# Mutating a minibinder against DNA polymerase III subunit chi

A binder for this site on DNA polymerase III subunit chi from Paracoccaceae faces a surface where acidic side chains lie among aromatic rings and other nonpolar groups. Covering the rings excludes water, yet the neighbouring carboxylates need either water or polar partners. All structures described here, like the effects of all mutations, are computed predictions rather than measurements.

Target sequence: MGAVLFYRITRSSVDATVRNLATRALSQGWRVAVRGRSTERLDRLDNDLWLGPDEDFLPHGMAGGPYDADQLVLLTTAAAHTNAAVALMALEGADFAPADVTGMERVWVIFDGNDPYQLEVARNQWRMAVSAGLSAQFWAEEDGSWKKKEESGPAT

Starting minibinder, 78 residues: MLISEEKIEEFMEFFKEQAKDDEEAARILRASFANAYERSDNFEELREKIRKAWRGAGVDSEESLDELDDKFDEIMGR

The predicted pose of the binder on its target:
Amino acid sequence: MGAVLFYRITRSSVDATVRNLATRALSQGWRVAVRGRSTERLDRLDNDLWLGPDEDFLPHGMAGGPYDADQLVLLTTAAAHTNAAVALMALEGADFAPADVTGMERVWVIFDGNDPYQLEVARNQWRMAVSAGLSAQFWAEEDGSWKKKEESGPAT
Amino acid sequence: MLISEEKIEEFMEFFKEQAKDDEEAARILRASFANAYERSDNFEELREKIRKAWRGAGVDSEESLDELDDKFDEIMGR
Repeated sequence: MGAVLFYRITRSSVDATVRNLATRALSQGWRVAVRGRSTERLDRLDNDLWLGPDEDFLPHGMAGGPYDADQLVLLTTAAAHTNAAVALMALEGADFAPADVTGMERVWVIFDGNDPYQLEVARNQWRMAVSAGLSAQFWAEEDGSWKKKEESGPAT
Repeated sequence: MLISEEKIEEFMEFFKEQAKDDEEAARILRASFANAYERSDNFEELREKIRKAWRGAGVDSEESLDELDDKFDEIMGR
């Protein structure tokens, strides 16, 4: 079963982090669901993912169209992910349940550590994951590098 | 931006032809075109997104990008 990885961002861009992690996920053959709190926020991410060098393009799209099942990276506010994703990214306070984790190879919780709301949601989600006995790691971006701050749950 | 259903069908058929037996690439191109169309305000933006999707679907070569540009100009120049 996959682990839940909490990524507390303080200097990096959330959108760039999503792009980098999704690229890694796709290279492993994993389809991705990106869960956000609002369609307006995901709309901006969708547009942002079209930017940058052509060779870095990630096939992606917003949920609710006729091609959801074909999306390698599905952007959604809903709990269901119709693209057969095995990797989930919960962005900026987007919700998930322990059951969402048991069906995944990986769950990333990506949030702005400078936003007190997002930090508090992430801390609650951490406590939920620990209470459910899930494998979890908490990483923080400090001084330009990533440092593991906590680890919990089954060793694999 | 509004493109006739006929032009959209021409793009979809071209993508299917270029993907040949790679059904996954064809599905990726189809989904990416629909997103590109929805998110583009003009023909040049659409072209640039289609080019990105072309490379992302893995059907690219220098020749195939030239064919894409030619087909885009043919469909959109009418």

The binder's second helix runs across target Arg31, Asp70, Tyr67 and Pro59 toward Trp50, Asp46 and Asp43. Its third helix meets target Trp50, Asp54 and Phe57. Each trial mutates the best design so far, called the reference, and is compared with it. Mutations carry forward only when a variant becomes the new reference.

## Trial 1: K49I and K52E

With K49I and K52E, the variant scores far below the reference. In the binder's third helix, Lys49 rests against target Trp50, while Lys52 hydrogen bonds to the backbone of target Trp50 and Gly52 and lies against Asp54 and Phe57. The variant cannot be placed reliably, so its contacts are unknown. A carboxylate near target Asp54 is plausibly unfavourable, but the two mutations are not separated.

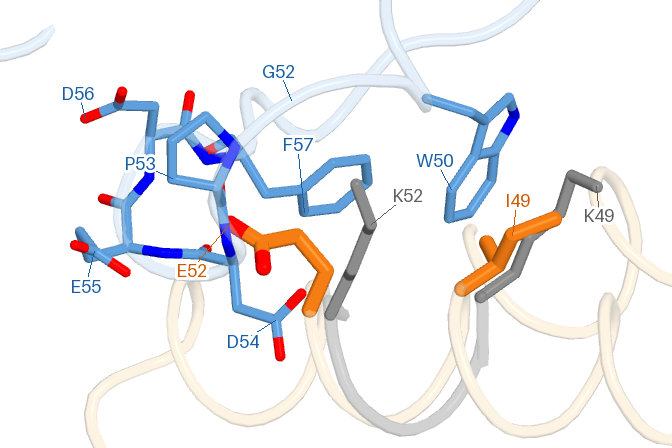
K49I and K52E overlaid on the reference pose near target Trp50, Asp54 and Phe57, with old side chains gray, new ones orange and target residues blue. These views use one predicted model apiece and draw its polar contacts as dashes; the text counts only contacts that most of the models share.

## Trial 2: R39K

R39K leaves predicted binding essentially unchanged and is not adopted. Arg39, in the binder's second helix, forms salt bridges with target Asp43 and Asp46 and a hydrogen bond with Asn47. Lysine reproduces these interactions, suggesting that they do not require arginine's guanidinium group.

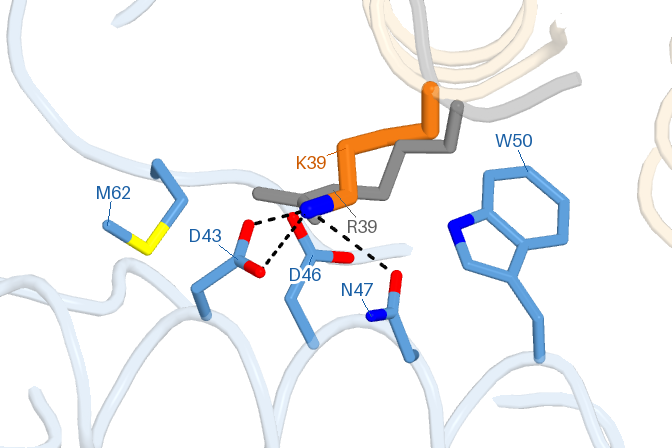
R39K beside target Asp43, Asp46 and Asn47.

## Trial 3: I28F

Predicted affinity decreases with I28F. Binder Ile28, in the second helix, sits against target Pro59 and Leu72. Phenylalanine keeps the proline contact but trades Leu72 for target Phe57. The larger, flat ring may fit this nonpolar patch less well than a compact side chain.

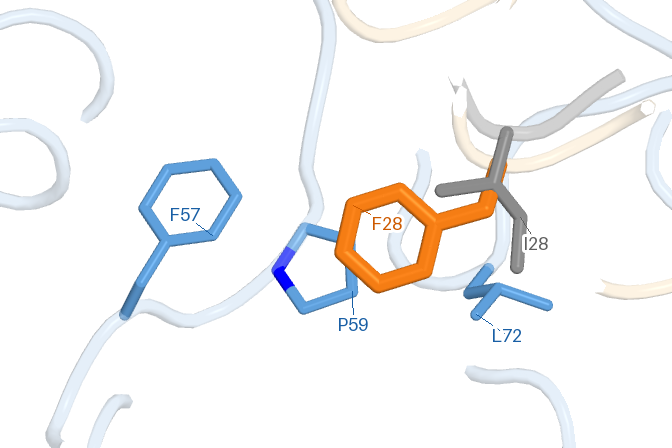
I28F with target Phe57, Pro59 and Leu72.

## Trial 4: N35F and R39E

Together, N35F and R39E are predicted to destabilize the complex severely. Binder Asn35, in the second helix, touches target Trp50 and hydrogen bonds to Asp46 and the His60 backbone. Phenylalanine spreads over these residues, plus target Gly61 and Met62, but cannot form the hydrogen bonds. Binder Glu39 replaces the salt bridges with a negative charge close to target Asp46. Either mutation could account for the loss.

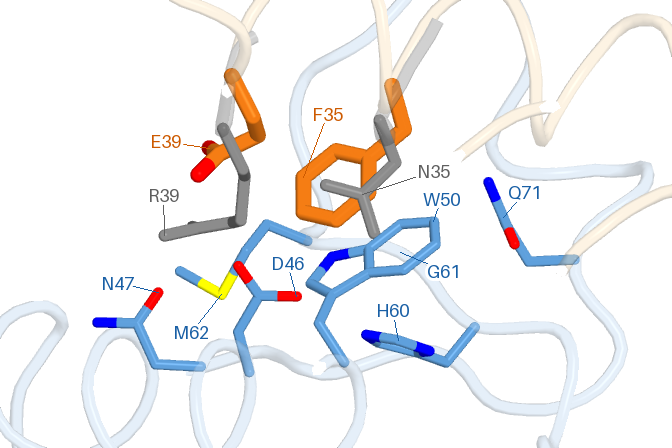
N35F and R39E among target Asp46, Trp50, His60 and Met62.

## Trial 5: R39Q

The R39Q variant scores about level with the reference, which stays in place. Glutamine gives up the salt bridges but hydrogen bonds to target Asp43, Asp46 and Asn47, so a neutral donor appears sufficient here. Elsewhere, binder Glu24 loses its salt bridge to target Arg31 and the second helix gains some packing.

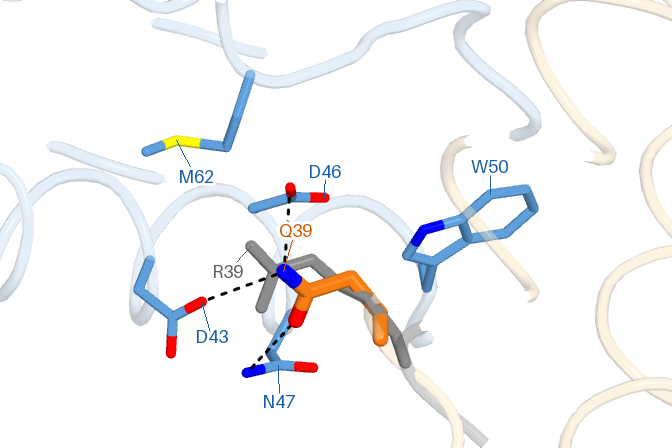
R39Q facing target Asp43, Asp46 and Asn47.

## Trial 6: K49A and K52E

Predicted binding is greatly reduced by K49A with K52E. As in trial 1, no dependable arrangement emerges to show what replaces the lysine contacts around target Trp50 and Asp54. The shared K52E is a reasonable suspect, since glutamate cannot donate hydrogen bonds to backbone carbonyls. However, both variants also remove binder Lys49.

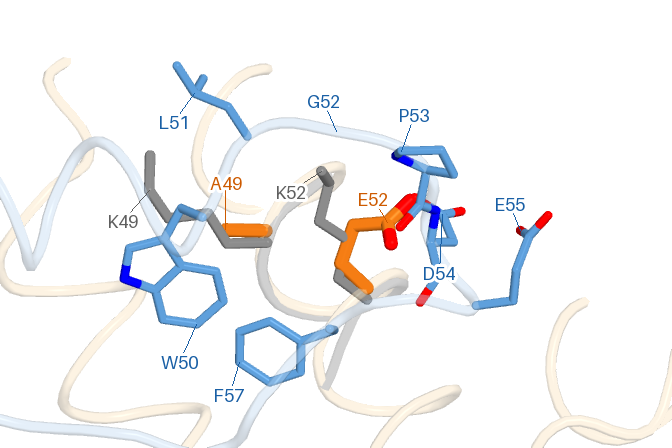
K49A and K52E overlaid on the reference pose near target Trp50, Gly52, Asp54 and Phe57.

## Trial 7: R27E and R39K

The variant carrying R27E and R39K is predicted to bind worse. Binder Arg27, in the second helix, lies against target Asp70. Glutamate instead pairs with target Arg31, which loses its bridge to binder Glu24. Binder Lys39 again preserves the arginine's polar contacts, and its lack of effect in trial 2 points to R27E as the likelier cause.

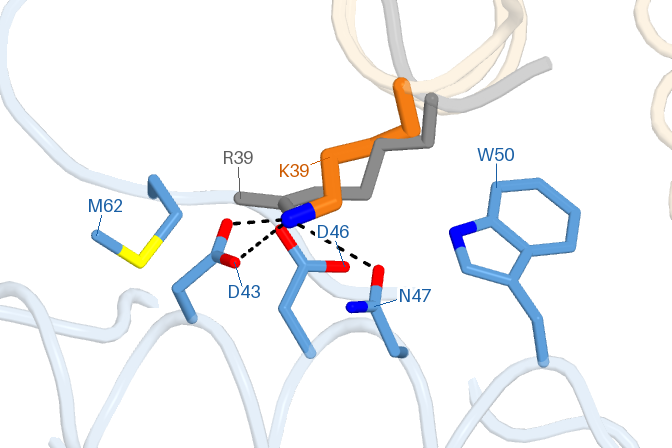
R39K with target Asp43, Asp46, Asn47 and Trp50.

## Trial 8: R27W and I28L

Combining R27W with I28L sharply decreases predicted affinity. Binder Trp27 gives up target Asp70 and only grazes Arg31, while binder Leu28 retains target Pro59 but loses Leu72. The bulky ring thus finds little to cover. The missing Leu72 contact echoes I28F, although neither mutation can be blamed individually.

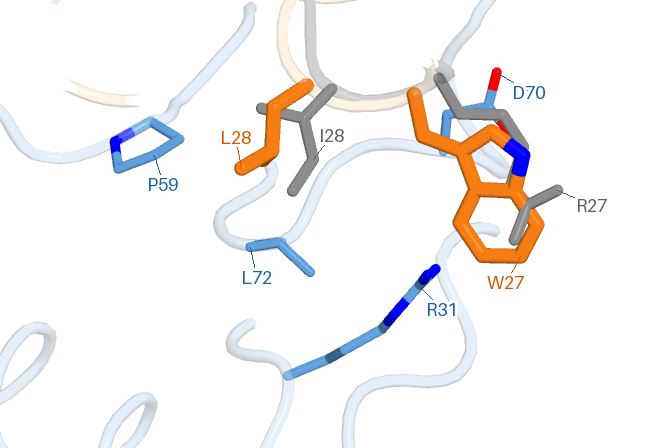
R27W and I28L near target Arg31, Pro59, Asp70 and Leu72.

## Trial 9: R27E

R27E alone scores below the reference. Binder Glu27 leaves target Asp70, touches Leu72 and again replaces binder Glu24 as the partner of target Arg31. The helix gains contacts with target Gln71 and Phe57, but binder Ile28 and Arg30 lose their packing against target Leu72 and Tyr67, respectively. The new salt bridge seems to come at the price of a less favourable fit.

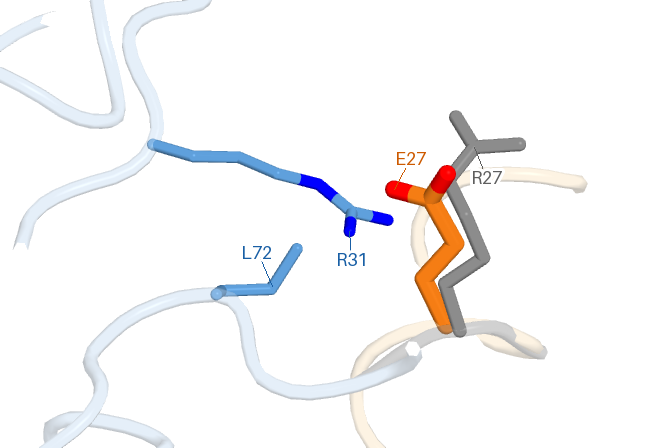
R27E beside target Arg31 and Leu72, with the old binder overlaid on the new pose.

## Trial 10: N35Q and R39L

With N35Q and R39L, the design is predicted to bind much worse. Binder Gln35 touches target Gly61 but makes neither of the asparagine's hydrogen bonds, despite sharing its amide group. Binder Leu39 leans against target Trp50 and offers nothing to Asp43, Asp46 or Asn47. Losing polar partners at both positions probably explains the drop.

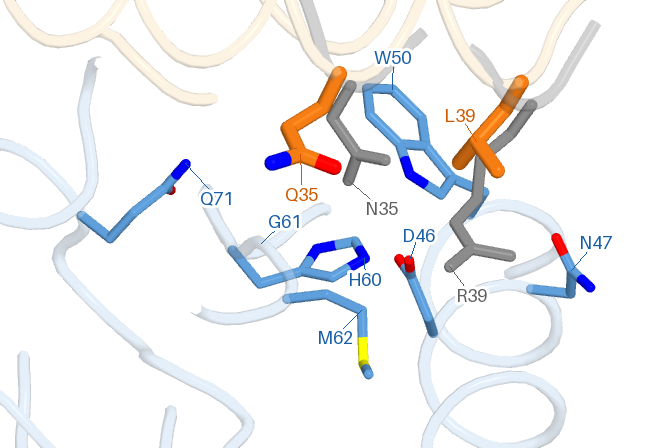
N35Q and R39L among target Asp46, Asn47, Trp50 and Gly61.

## Trial 11: I28T and I50V

Predicted binding is improved by I28T with I50V, and this variant becomes the reference. Binder Thr28 touches target Pro59 and Leu72 just as isoleucine does, with a smaller, more polar side chain that is still beta-branched. Binder position 50, in the third helix, has no consistent target contact before or after. The contacts neither explain the gain nor show which mutation supplies it.

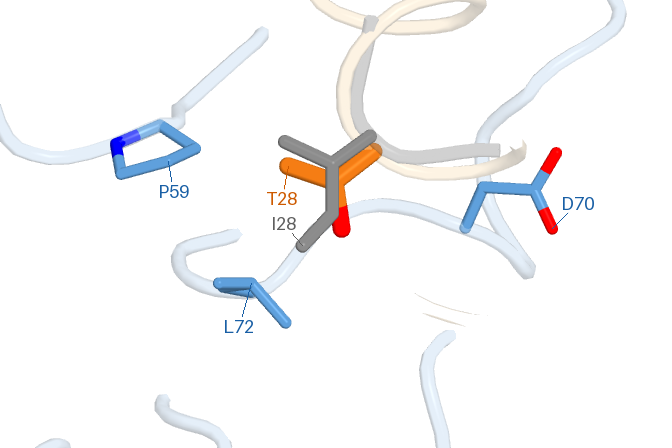
I28T with target Pro59, Asp70 and Leu72.

## Trial 12: R30M and S32I

R30M and S32I together reduce predicted binding. In the binder's second helix, Met30 keeps the arginine's contact with target Tyr67 but loses its salt bridge to Asp70. Binder Ser32 only brushes target Trp50, Phe57 and Pro59, and isoleucine makes no lasting contact there. Binder Thr28 also separates from target Pro59, and binder Asn35 exchanges target Asp46 and Trp50 for Gln71. Both the lost charge pair and the altered fit may contribute.

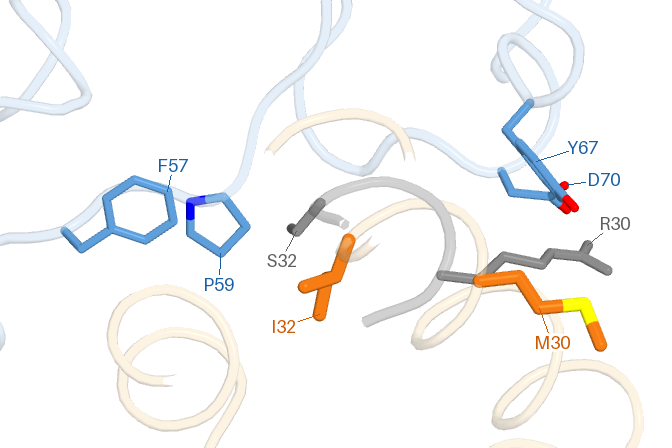
R30M and S32I near target Phe57, Pro59, Tyr67 and Asp70.

## Trial 13: S32N

S32N is predicted to destabilize the complex. Like serine, asparagine only skims target Trp50 and Pro59, and it no longer reaches Phe57. Binder Thr28 again loses target Pro59, and binder Asn35 switches partners as in trial 12. A larger residue at position 32 may therefore disturb how its neighbours sit.

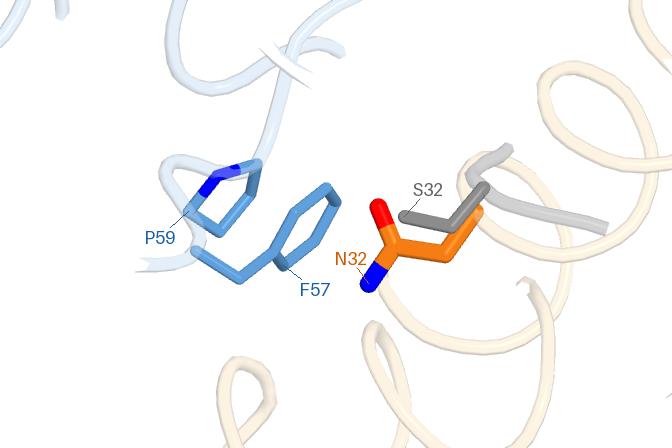
S32N beside target Phe57 and Pro59.

## Trial 14: R55F

Predicted affinity increases with R55F, which joins the reference. Arg55, in the binder's third helix, forms a salt bridge with target Asp54. Phenylalanine lies against both Asp54 and Glu55 of the target, while binder Arg51 takes over the bridge. Although binder Ala53 loses contact with target Phe57, the design may benefit from adding ring packing while keeping a charge partner for Asp54.

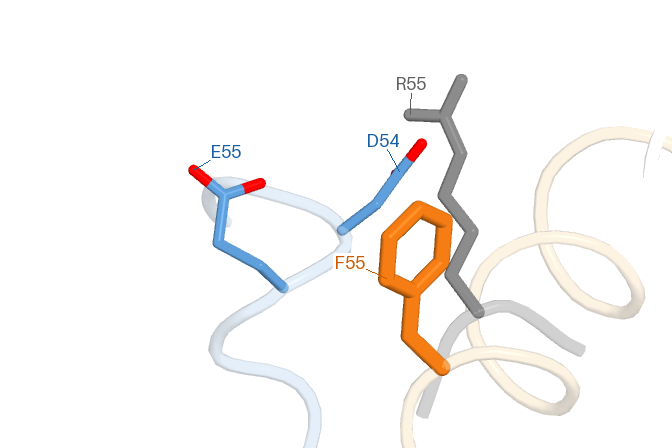
R55F with target Asp54 and Glu55.

## Trial 15: K49R

K49R makes no appreciable difference to predicted binding and is not carried forward. Arginine rests against target Trp50 as lysine does, consistent with either long cationic side chain suiting the ring. Binder Asn35 again exchanges target Asp46 and Trp50 for Gln71, so that switch alone is unlikely to explain the losses in trials 12 and 13.

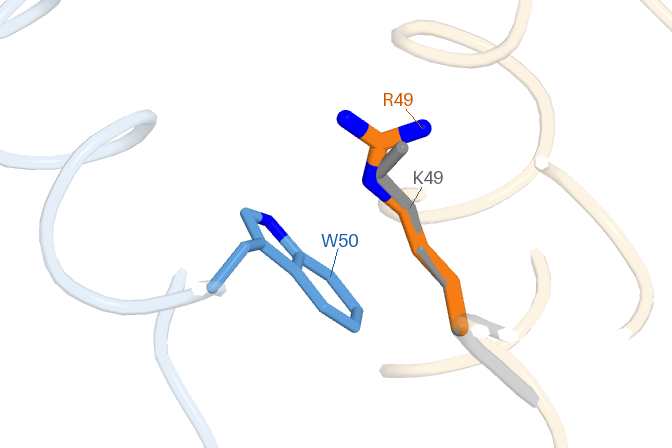
K49R beside target Trp50.

## Trial 16: R27S

With R27S, predicted affinity holds roughly steady, and the reference is retained. Serine still touches target Asp70, while binder Glu24 gains contact with target Leu72 and binder Ala31 loses target Tyr67. Position 27 apparently needs no positive charge, which suggests that R27E suffers from adding glutamate more than from removing arginine.

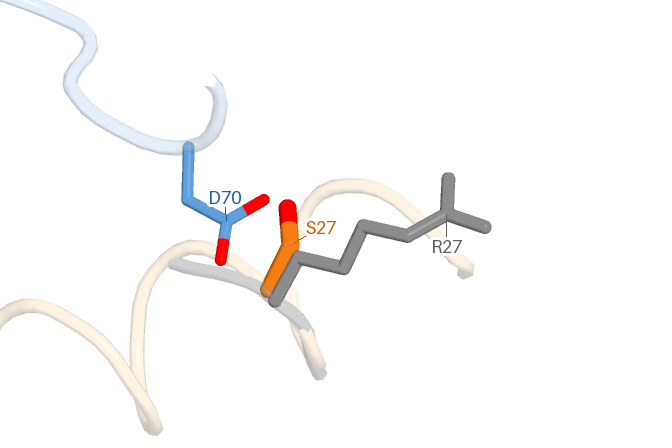
R27S beside target Asp70.

## Trial 17: S32T and F55R

The pair S32T and F55R scores far below the reference. Binder Thr32 presses against target Trp50 and Phe57, which serine only grazes. Restored binder Arg55 reclaims target Asp54 from binder Arg51 and lacks the ring's contact with target Glu55. Undoing trial 14 probably accounts for part of the loss, and its size hints that threonine is also unfavourable despite the added contact.

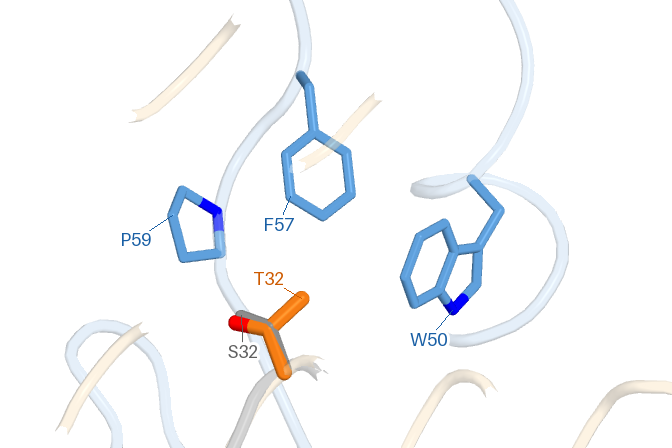
S32T near target Trp50, Phe57 and Pro59.

## Trial 18: R51H

Predicted binding is about the same with R51H, so the reference keeps arginine. Histidine at this third-helix position makes only marginal contact with target Asp54, and the salt bridge disappears. That bridge therefore seems dispensable, making the phenylalanine itself the likelier source of the gain in trial 14.

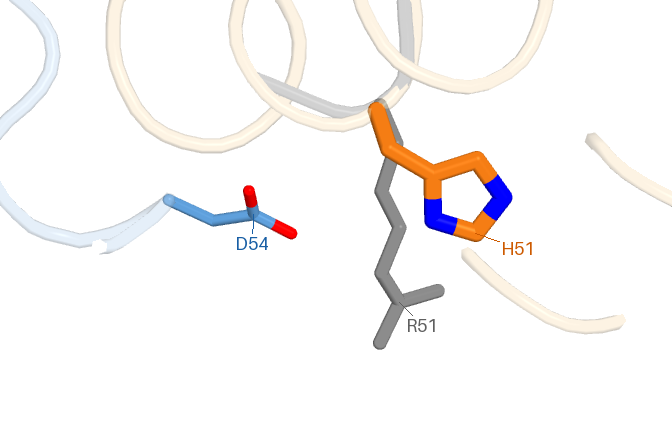
R51H beside target Asp54.

## Trial 19: I8V

I8V scores on a par with the reference and is not adopted. Neither side chain at this position in the binder's first helix makes sustained contact with the target. Binder Ala31 loses its contact with target Tyr67, without evident cost.

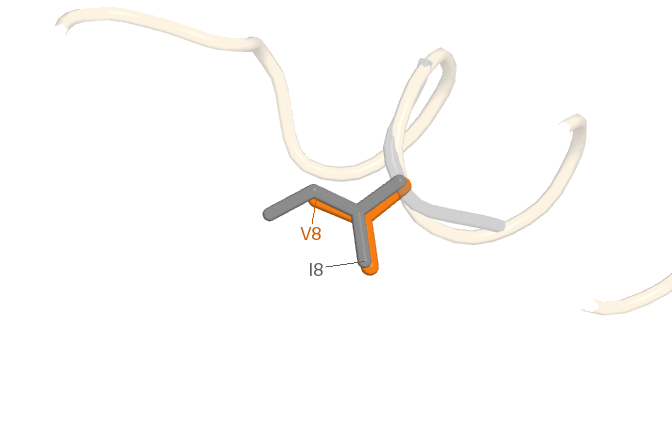
I8V in the binder, with no target residue close enough to be drawn.

## The final design: I28T, I50V and R55F

The best design is the reference established in trial 14. It carries I28T, I50V and R55F, has a confidently modelled interface, and is predicted to bind far better than the starting design.

Final sequence: MLISEEKIEEFMEFFKEQAKDDEEAARTLRASFANAYERSDNFEELREKVRKAWFGAGVDSEESLDELDDKFDEIMGR

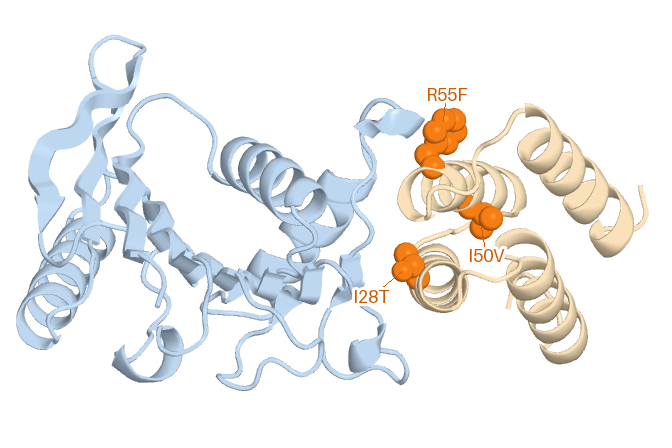
The final complex, with the target pale blue, the binder pale orange and the side chains changed by I28T, I50V and R55F as orange spheres.

## What the target wants from a binder

Facing target Asp43, Asp46 and Asn47, the predictions favour hydrogen-bond donors: Asn35 on the binder, with arginine, lysine or glutamine at position 39. Both double mutations that remove these polar contacts greatly reduce predicted binding. Binder Lys49 and Lys52 cover the region around target Trp50 and Asp54. Arginine is tolerated at 49, but a nonpolar residue there combined with glutamate at 52 is strongly disfavoured.

Against target Pro59 and Leu72, the predictions favour a compact, beta-branched residue at binder position 28 over phenylalanine, with threonine tested only alongside binder Val50. Binder position 32 is best left as serine, since every variant with a larger residue scores lower. Binder Arg30 is worth retaining opposite target Tyr67 and Asp70, although its role is not isolated. Binder position 27 accepts arginine or serine, whereas glutamate is disfavoured, as is tryptophan paired with Leu28.

At binder position 55, the predictions prefer phenylalanine to arginine, even beside target Asp54 and Glu55. On this acidic surface, close fit and well-placed hydrogen bonds appear to matter more than additional salt bridges.